# Reading a nanobody interface on an Imm26 family immunity protein

The surface covered by the binder is a patchwork of loops and strands, where aromatic and aliphatic side chains lie among acidic groups and exposed backbone. It belongs to an Imm26 family immunity protein from Gammaproteobacteria, and the binder is a 118-residue nanobody.

Target sequence: MPLKYKLGDIVKIRLSKAKLTYGQILNDASIRIFNTVSDSEVEIKVLEHTAIIFYSGVFDTCIVNGEWPIAGNLPFKNEEDSWAPPKYIQDVIHPEKFRIYHKGEMTSATKEQVSGLEKQVMRKPGELIKVLNTMFK

Starting nanobody: QVKLEESGGGLVQAGGSLRLSCAASGRLSGILRLGWFRQTPGKERELVAAIFIRTEYLHYADSVKGRFTISRDNAKSTVYLQMNSLKPEDTAVYYCAALDFETQEEYWGPGTQVTVSS

A model of the two together, with the target as the first chain:
């Protein structure tokens, strides 16, 4: 049976046999990753004071199947923190055309307006783990 | 493909109420956000209210908080916007919109006019 989850839920992500990290579920099919890696479980309260190292869109297959078990829930300090930062989308057919996604809205944008933004990417869980293993080397 | 059809618009006096409905049909897998936008002549569409399907989070523009309520029929692909305490500045064409986060495609209904007389 697929597990349910909600905004602010903390998921435990096993990166390898010896490495764990944690993510927090955001509003827009996204997860933010705490800047921590350990060989054992971390008390959730510690994560309130842990910086965020990465934001990504993620398919929720490992959340709903329990491979990334829910370890708790933490509130956001601000409503703004419950959203991914602004991300850009470059049109595949017309690569001079850009959009910015933020907080459920898509707006047309110029190349100059998307400067400094990260690209919007939806990752499969395995793809996200590969990125995180590179970042936590 | 996703099809969206709005209903429930009309003319109402200031202080009155309207309930908009949006029926969504077609391939709905991958839809992560259903919501309402509005547009007045000469301005860009603005988000009014949205429901994020995965978390069931309800998001509202500041201008409508406390007056508008978005809801969804869990058994059906229908989204509602209950608009109370309407003001003349709420006059606009209201659009139902869906965002497919996997393909990053947006789907829009044809719109329904809401007119609030003073």
């Amino acid at each position: 049976m697929p597990l349910k989850y909600k905004l602010g839920d903390i998921v435990k992500i096993r990166l390898s046999k010896a490495k764990l990290t944690y993510g927090q579920i955001l509003n827009d099919a996204s997860i933010r990753i705490f800047n921590t890696v350990s060989d054992s479980e971390v008390e959730i309260k510690v994560l309130e004071h842990t910086a965020i190292i990465f934001y990504s869109g993620v398919f929720d297959t490992c959340i709903v199947n329990g491979e990334w078990p829910i370890a708790g829930n933490l509130p956001f300090k601000n409503e703004e923190d419950s959203w991914a930062p602004p991300k850009y989308i470059q049109d595949v057919i017309h690569p001079e055309k850009f959009r910015i996604y933020h907080k459920g809205e898509m707006t047309s944008a110029t190349k100059e307006q998307v400067s400094g933004l990260e690209k919007q990417v939806m990752r499969k869980p395995g793809e996200l783990i590969k990125v995180l293993n590179t970042m936590f080397k | 493909q996703v099809k969206l059809e709005e209903s429930g618009g009309g003319l109402v006096q200031a202080g009155g109420s309207l309930r908009l409905s949006c029926a969504a049909s077609g391939r709905l897998s991958g839809i992560l956000r259903l919501g309402w936008f509005r547009q007045t002549p000469g301005k860009e569409r603005e988000l009014v209210a949205a429901i994020f399907i995965r978390t069931e989070y309800l998001h509202y523009a500041d201008s409508v908080k406390g007056r508008f309520t978005i809801s969804r029929d869990n058994a059906k692909s229908t989204v509602y916007l209950q608009m109370n305490s309407l003001k003349p500045e709420d006059t606009a064409v209201y659009y139902c919109a869906a965002l497919d986060f996997e393909t990053q495609e947006e789907y829009w209904g044809p719109g329904t006019q809401v007119t609030v007389s003073s």

Residues are numbered sequentially along each chain, without an antibody numbering scheme. All structures are predicted, and every outcome comes from comparing computed interfaces, with nothing measured. Each candidate is built on the best design so far, called the working design, and judged against it.

## R54K/Y57F

With R54K/Y57F in CDR2, the candidate scores below the starting design. Lysine keeps the salt bridge to target D60 but loses arginine's hydrogen bond to the backbone of target V58 and its contact with A29. Phenylalanine still lies against target L7, N27 and W83, but has no hydroxyl to bond with E79. Either loss could matter.

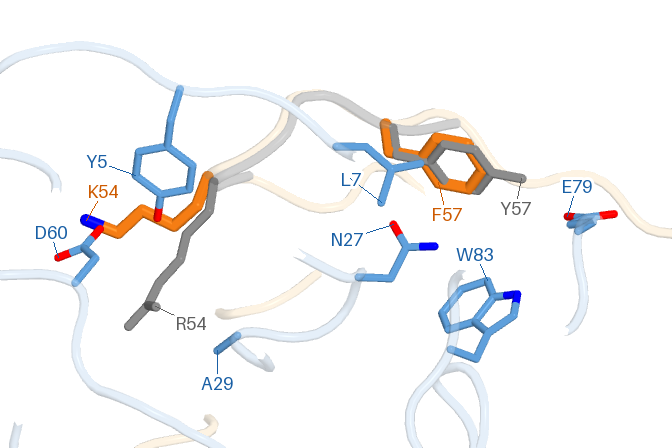
R54K/Y57F near target Y5, D60, E79 and W83, with old side chains gray, new ones orange and target residues blue. Dashes in these pictures mark polar contacts in a single prediction; the text counts only contacts that most of the models share.

## R54W/Q104F

R54W in CDR2 and Q104F in CDR3 together score above the starting design. Tryptophan trades arginine's polar bonds for packing against target Y5, I25, A29, V58 and D60. Phenylalanine retains glutamine's contact with target I89 and the backbone hydrogen bond to R99, while also reaching Y101, M106, Q120 and M122. Burying more nonpolar surface plausibly helps, though neither replacement is isolated. This becomes the working design.

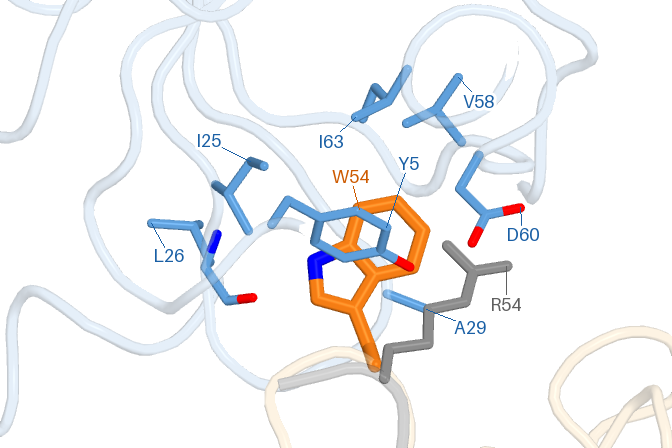
R54W beside target Y5, I25, A29, V58 and D60.

## F52T

F52T, in CDR2, scores far below the working design. The phenylalanine rests on target W83, K103 and G104, and with threonine no reliable complex is predicted. A small, polar side chain probably cannot fill the ring's space.

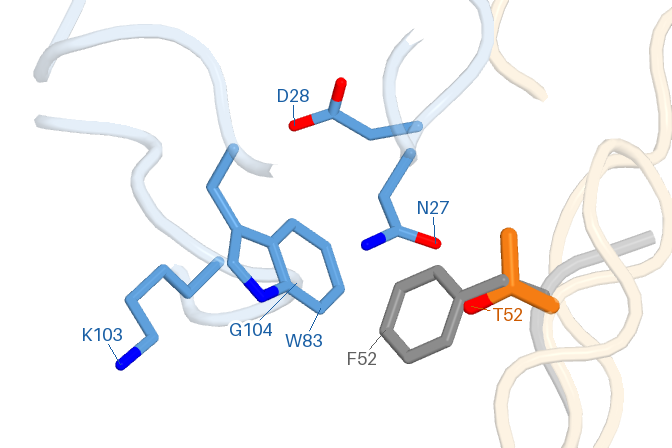
F52T with target W83, K103 and G104.

## F52G/F101I

Pairing F52G with F101I in CDR3 puts the candidate far below the working design. Glycine removes the ring beside target W83, and isoleucine replaces one that touches target A29, F59 and M122. The nanobody has no dependable placement. Given the threonine result, glycine alone might account for this.

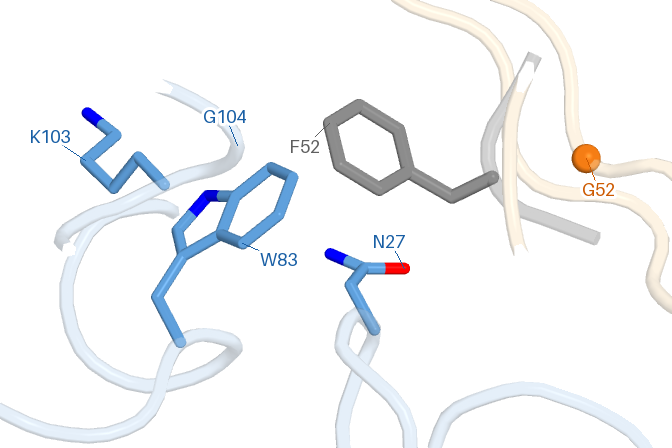
F52G, laid onto the earlier design's pose, near target W83, K103 and G104.

## Y57N/E106Y

The candidate carrying Y57N and the CDR3 replacement E106Y scores far below the working design. Before the change, binder Y57 packs against target L7, N27 and W83 and bonds to E79, while binder E106 touches target M106. Afterward the pose is too uncertain to read contacts or divide the blame.

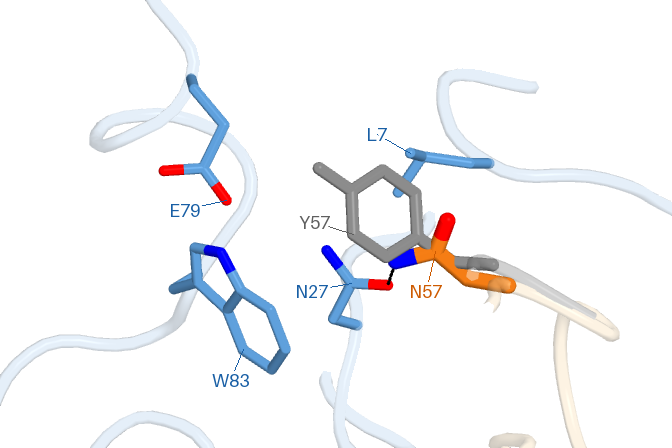
Y57N among target L7, N27, E79 and W83.

## R33A/F101K

R33A in CDR1, combined with F101K, falls far below the working design. Alanine cannot make arginine's hydrogen bond to the backbone of target G104 and has no stable contact. Lysine still reaches target A29 and M122 but loses F59, and brings a charge to a nonpolar patch. A new salt bridge from binder E106 to target R99 does not compensate.

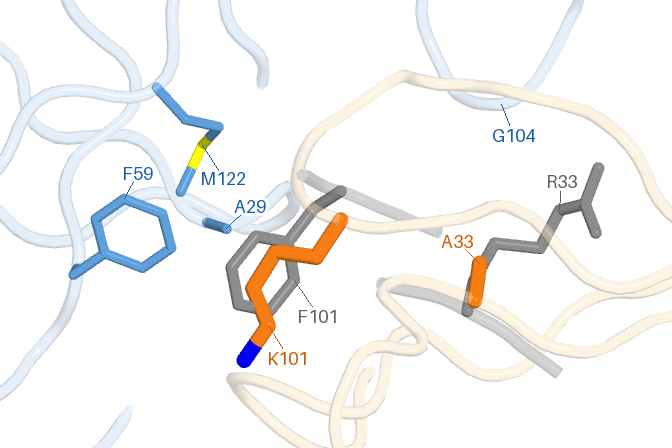
R33A/F101K with target A29, F59, G104 and M122.

## R33L

On its own, R33L also scores far below the working design. Leucine touches target G104 but cannot donate a side-chain hydrogen bond, and the salt bridge from binder E106 to target R99 again appears without rescuing the result. Arginine's long, polar reach to the target backbone seems to be what counts.

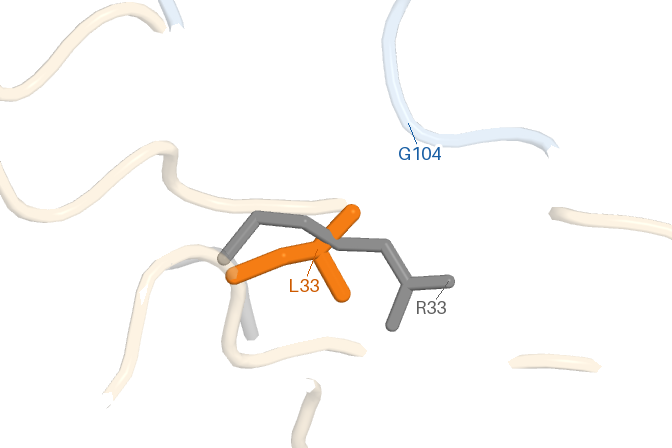
R33L next to target G104.

## W54N

W54N scores about level with the working design, which stays unchanged. Asparagine touches and hydrogen bonds to target Y5, giving up tryptophan's packing on I25, A29, V58 and D60, while nearby binder contacts shift. The broad ring is evidently dispensable, hinting that Q104F supplied the earlier gain.

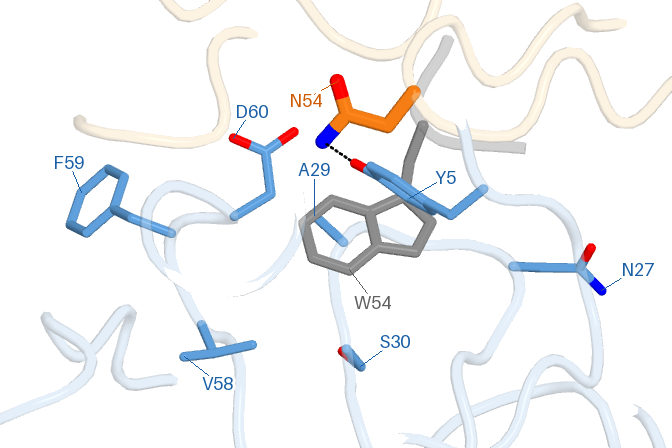
W54N near target Y5, A29, V58 and D60.

## F101L/F104L

Two leucines in CDR3, F101L/F104L, leave the score essentially where it was and are not kept. Binder L101 preserves the contacts with target A29, F59 and M122. Binder L104 holds target I89, Y101, M106 and Q120, but loses M122 and the backbone bond to R99. A level result can mean two neutral changes or two that cancel.

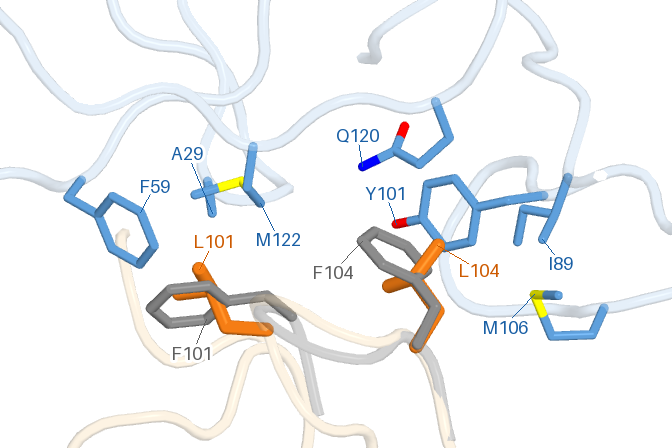
F101L/F104L with target F59, I89, Y101, M106 and M122.

## F52L/L99I

F52L with L99I in CDR3 scores below the working design. Leucine at binder position 52 keeps target W83 but no longer reaches K103 or G104. Isoleucine at 99 stays on target Y101 and exchanges G104 for M106. Both replacements withdraw packing from target G104, which may explain the decline.

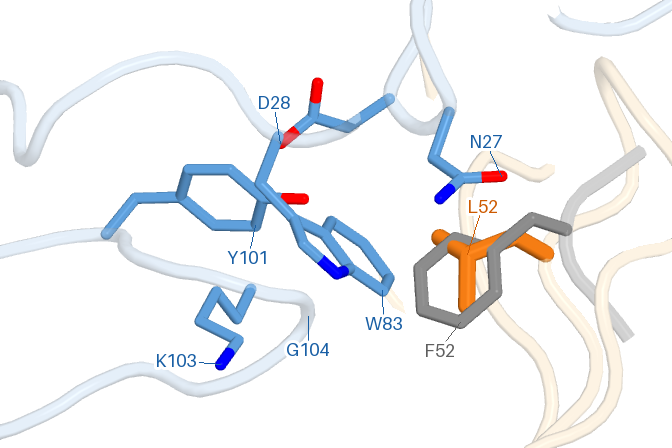
F52L beside target W83, K103 and G104.

## Y57N

Taken alone, Y57N scores below the working design. Asparagine touches and hydrogen bonds to target N27, but loses L7, W83 and the bond to E79. Tyrosine probably suits this site because it offers both a ring and a distant hydroxyl. The drop is smaller than with Y57N/E106Y, suggesting that E106Y added harm there.

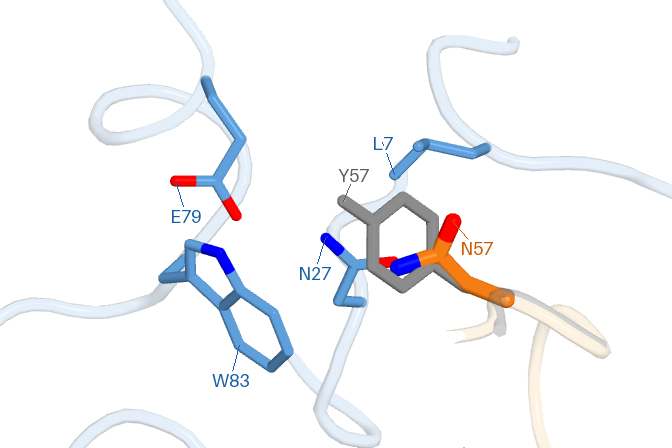
Y57N with target L7, N27, E79 and W83.

## W54Y

There is no real difference in score for W54Y, so tryptophan stays. Tyrosine only grazes target Y5 and D60, where tryptophan packs broadly. As with asparagine, losing that packing costs little.

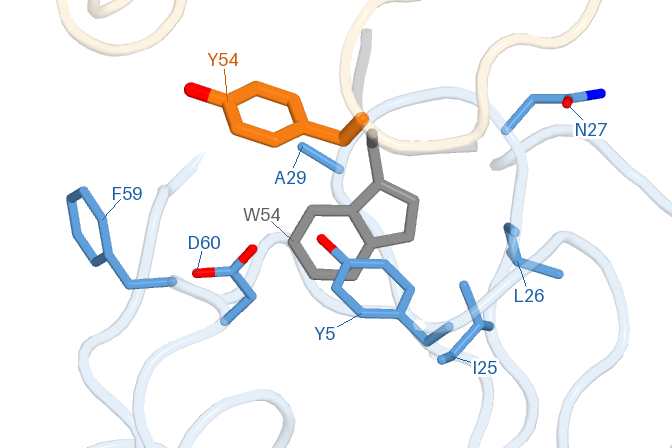
W54Y near target Y5, I25, A29 and D60.

## R33Q/W54Y

Combining R33Q with W54Y sends the score far below the working design, and no trustworthy pose emerges. Since W54Y alone is neutral, R33Q is the likely cause. Glutamine can donate hydrogen bonds, but it is uncharged and perhaps too short to reach the backbone of target G104.

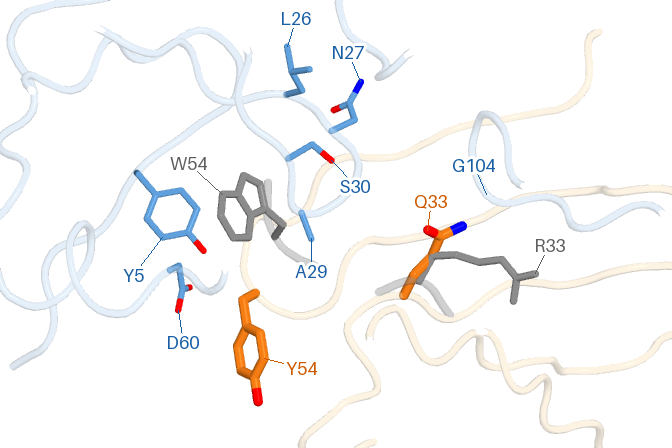
R33Q/W54Y, laid onto the earlier design's pose, near target Y5, D60 and G104.

## F101L

F101L by itself scores above the working design and is carried forward. Leucine touches the same target residues as phenylalanine, A29, F59 and M122, and binder F104 even loses its backbone bond to target R99. The contacts do not explain the gain. In hindsight, F104L probably offset this benefit when the two came together.

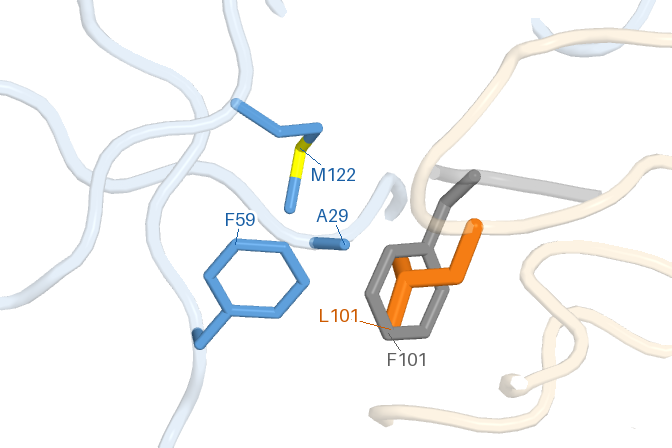
F101L against target A29, F59 and M122.

## W54R/T55V

The CDR2 pair W54R/T55V scores above the working design and takes its place. The restored arginine gives up some of tryptophan's packing but regains the salt bridge to target D60 and the hydrogen bond to the V58 backbone. Valine loses threonine's hydrogen bond to target N27, still packs on L7 and N27, and adds Y5 and K6. Charge pairing and wider nonpolar contact may both contribute.

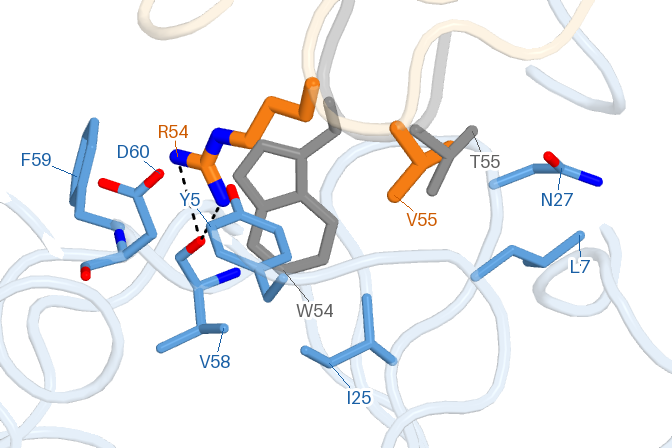
W54R/T55V with target Y5, L7, N27, V58 and D60.

## R33I/L101F

With R33I/L101F, the score lands far below the working design. Isoleucine cannot make arginine's bond to target G104, and phenylalanine undoes the favorable leucine beside target F59 and M122. No convincing complex is predicted. Earlier designs tolerate that phenylalanine, so R33I is the stronger suspect.

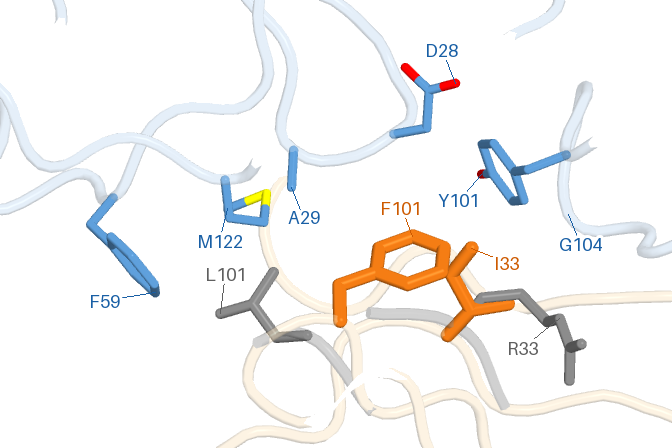
R33I/L101F, laid onto the earlier design's pose, near target F59, G104 and M122.

## F52R/L101F

F52R/L101F scores far below the working design. A charged, flexible chain replaces the ring lying on target D28, W83, K103 and G104, and the pose becomes unreliable. The reversal at binder position 101 may contribute, but the result fits the other losses at position 52.

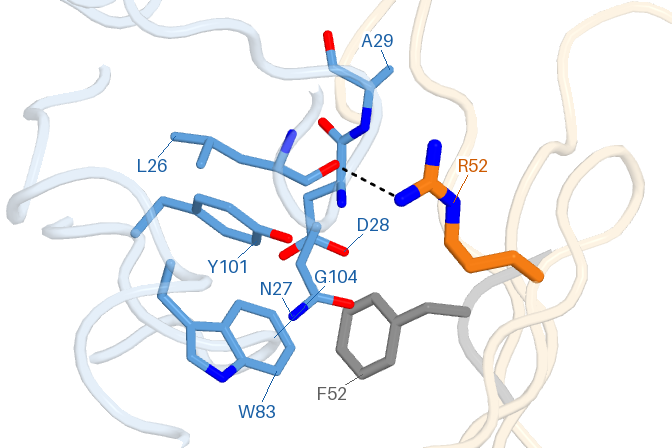
F52R near target D28, W83 and G104.

## The resulting design

The best design is the one reached with W54R/T55V. It differs from the start by T55V/F101L/Q104F, scores far above it, and has a confidently predicted interface.

Final nanobody: QVKLEESGGGLVQAGGSLRLSCAASGRLSGILRLGWFRQTPGKERELVAAIFIRVEYLHYADSVKGRFTISRDNAKSTVYLQMNSLKPEDTAVYYCAALDLETFEEYWGPGTQVTVSS

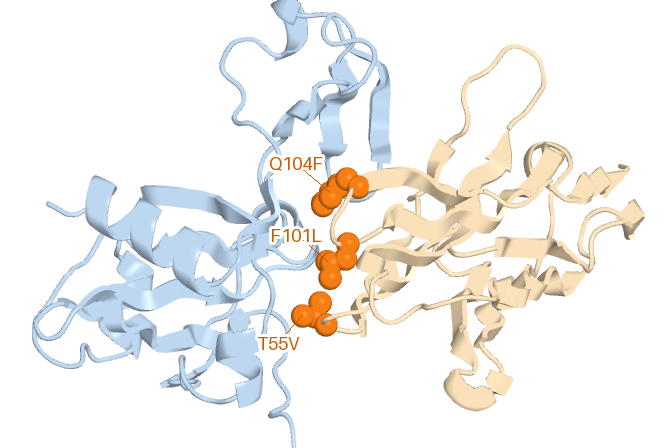
The whole final complex, with the target pale blue, the binder pale orange and side chains that differ from the start as orange spheres.

## What this target wants

The predictions favor two anchors around target G104: arginine at binder position 33, bonding to its backbone, and phenylalanine at 52, spanning G104 and W83. Every candidate that changes either scores lower. Binder position 57 prefers tyrosine, with its ring on target L7, N27 and W83 and its hydroxyl toward E79.

In CDR3, the favored residues are leucine at binder position 101, against target F59 and M122, and probably phenylalanine at 104, across target I89, Y101, M106 and M122. Binder position 54 is permissive, although the best combination has arginine facing target D60 and valine beside it at 55.

The predictions argue against shorter or nonpolar side chains at binder position 33, small or charged ones at 52, and losing the tyrosine at 57. Lysine at 101 and tyrosine at 106 are also suspect, though each appears only alongside another replacement.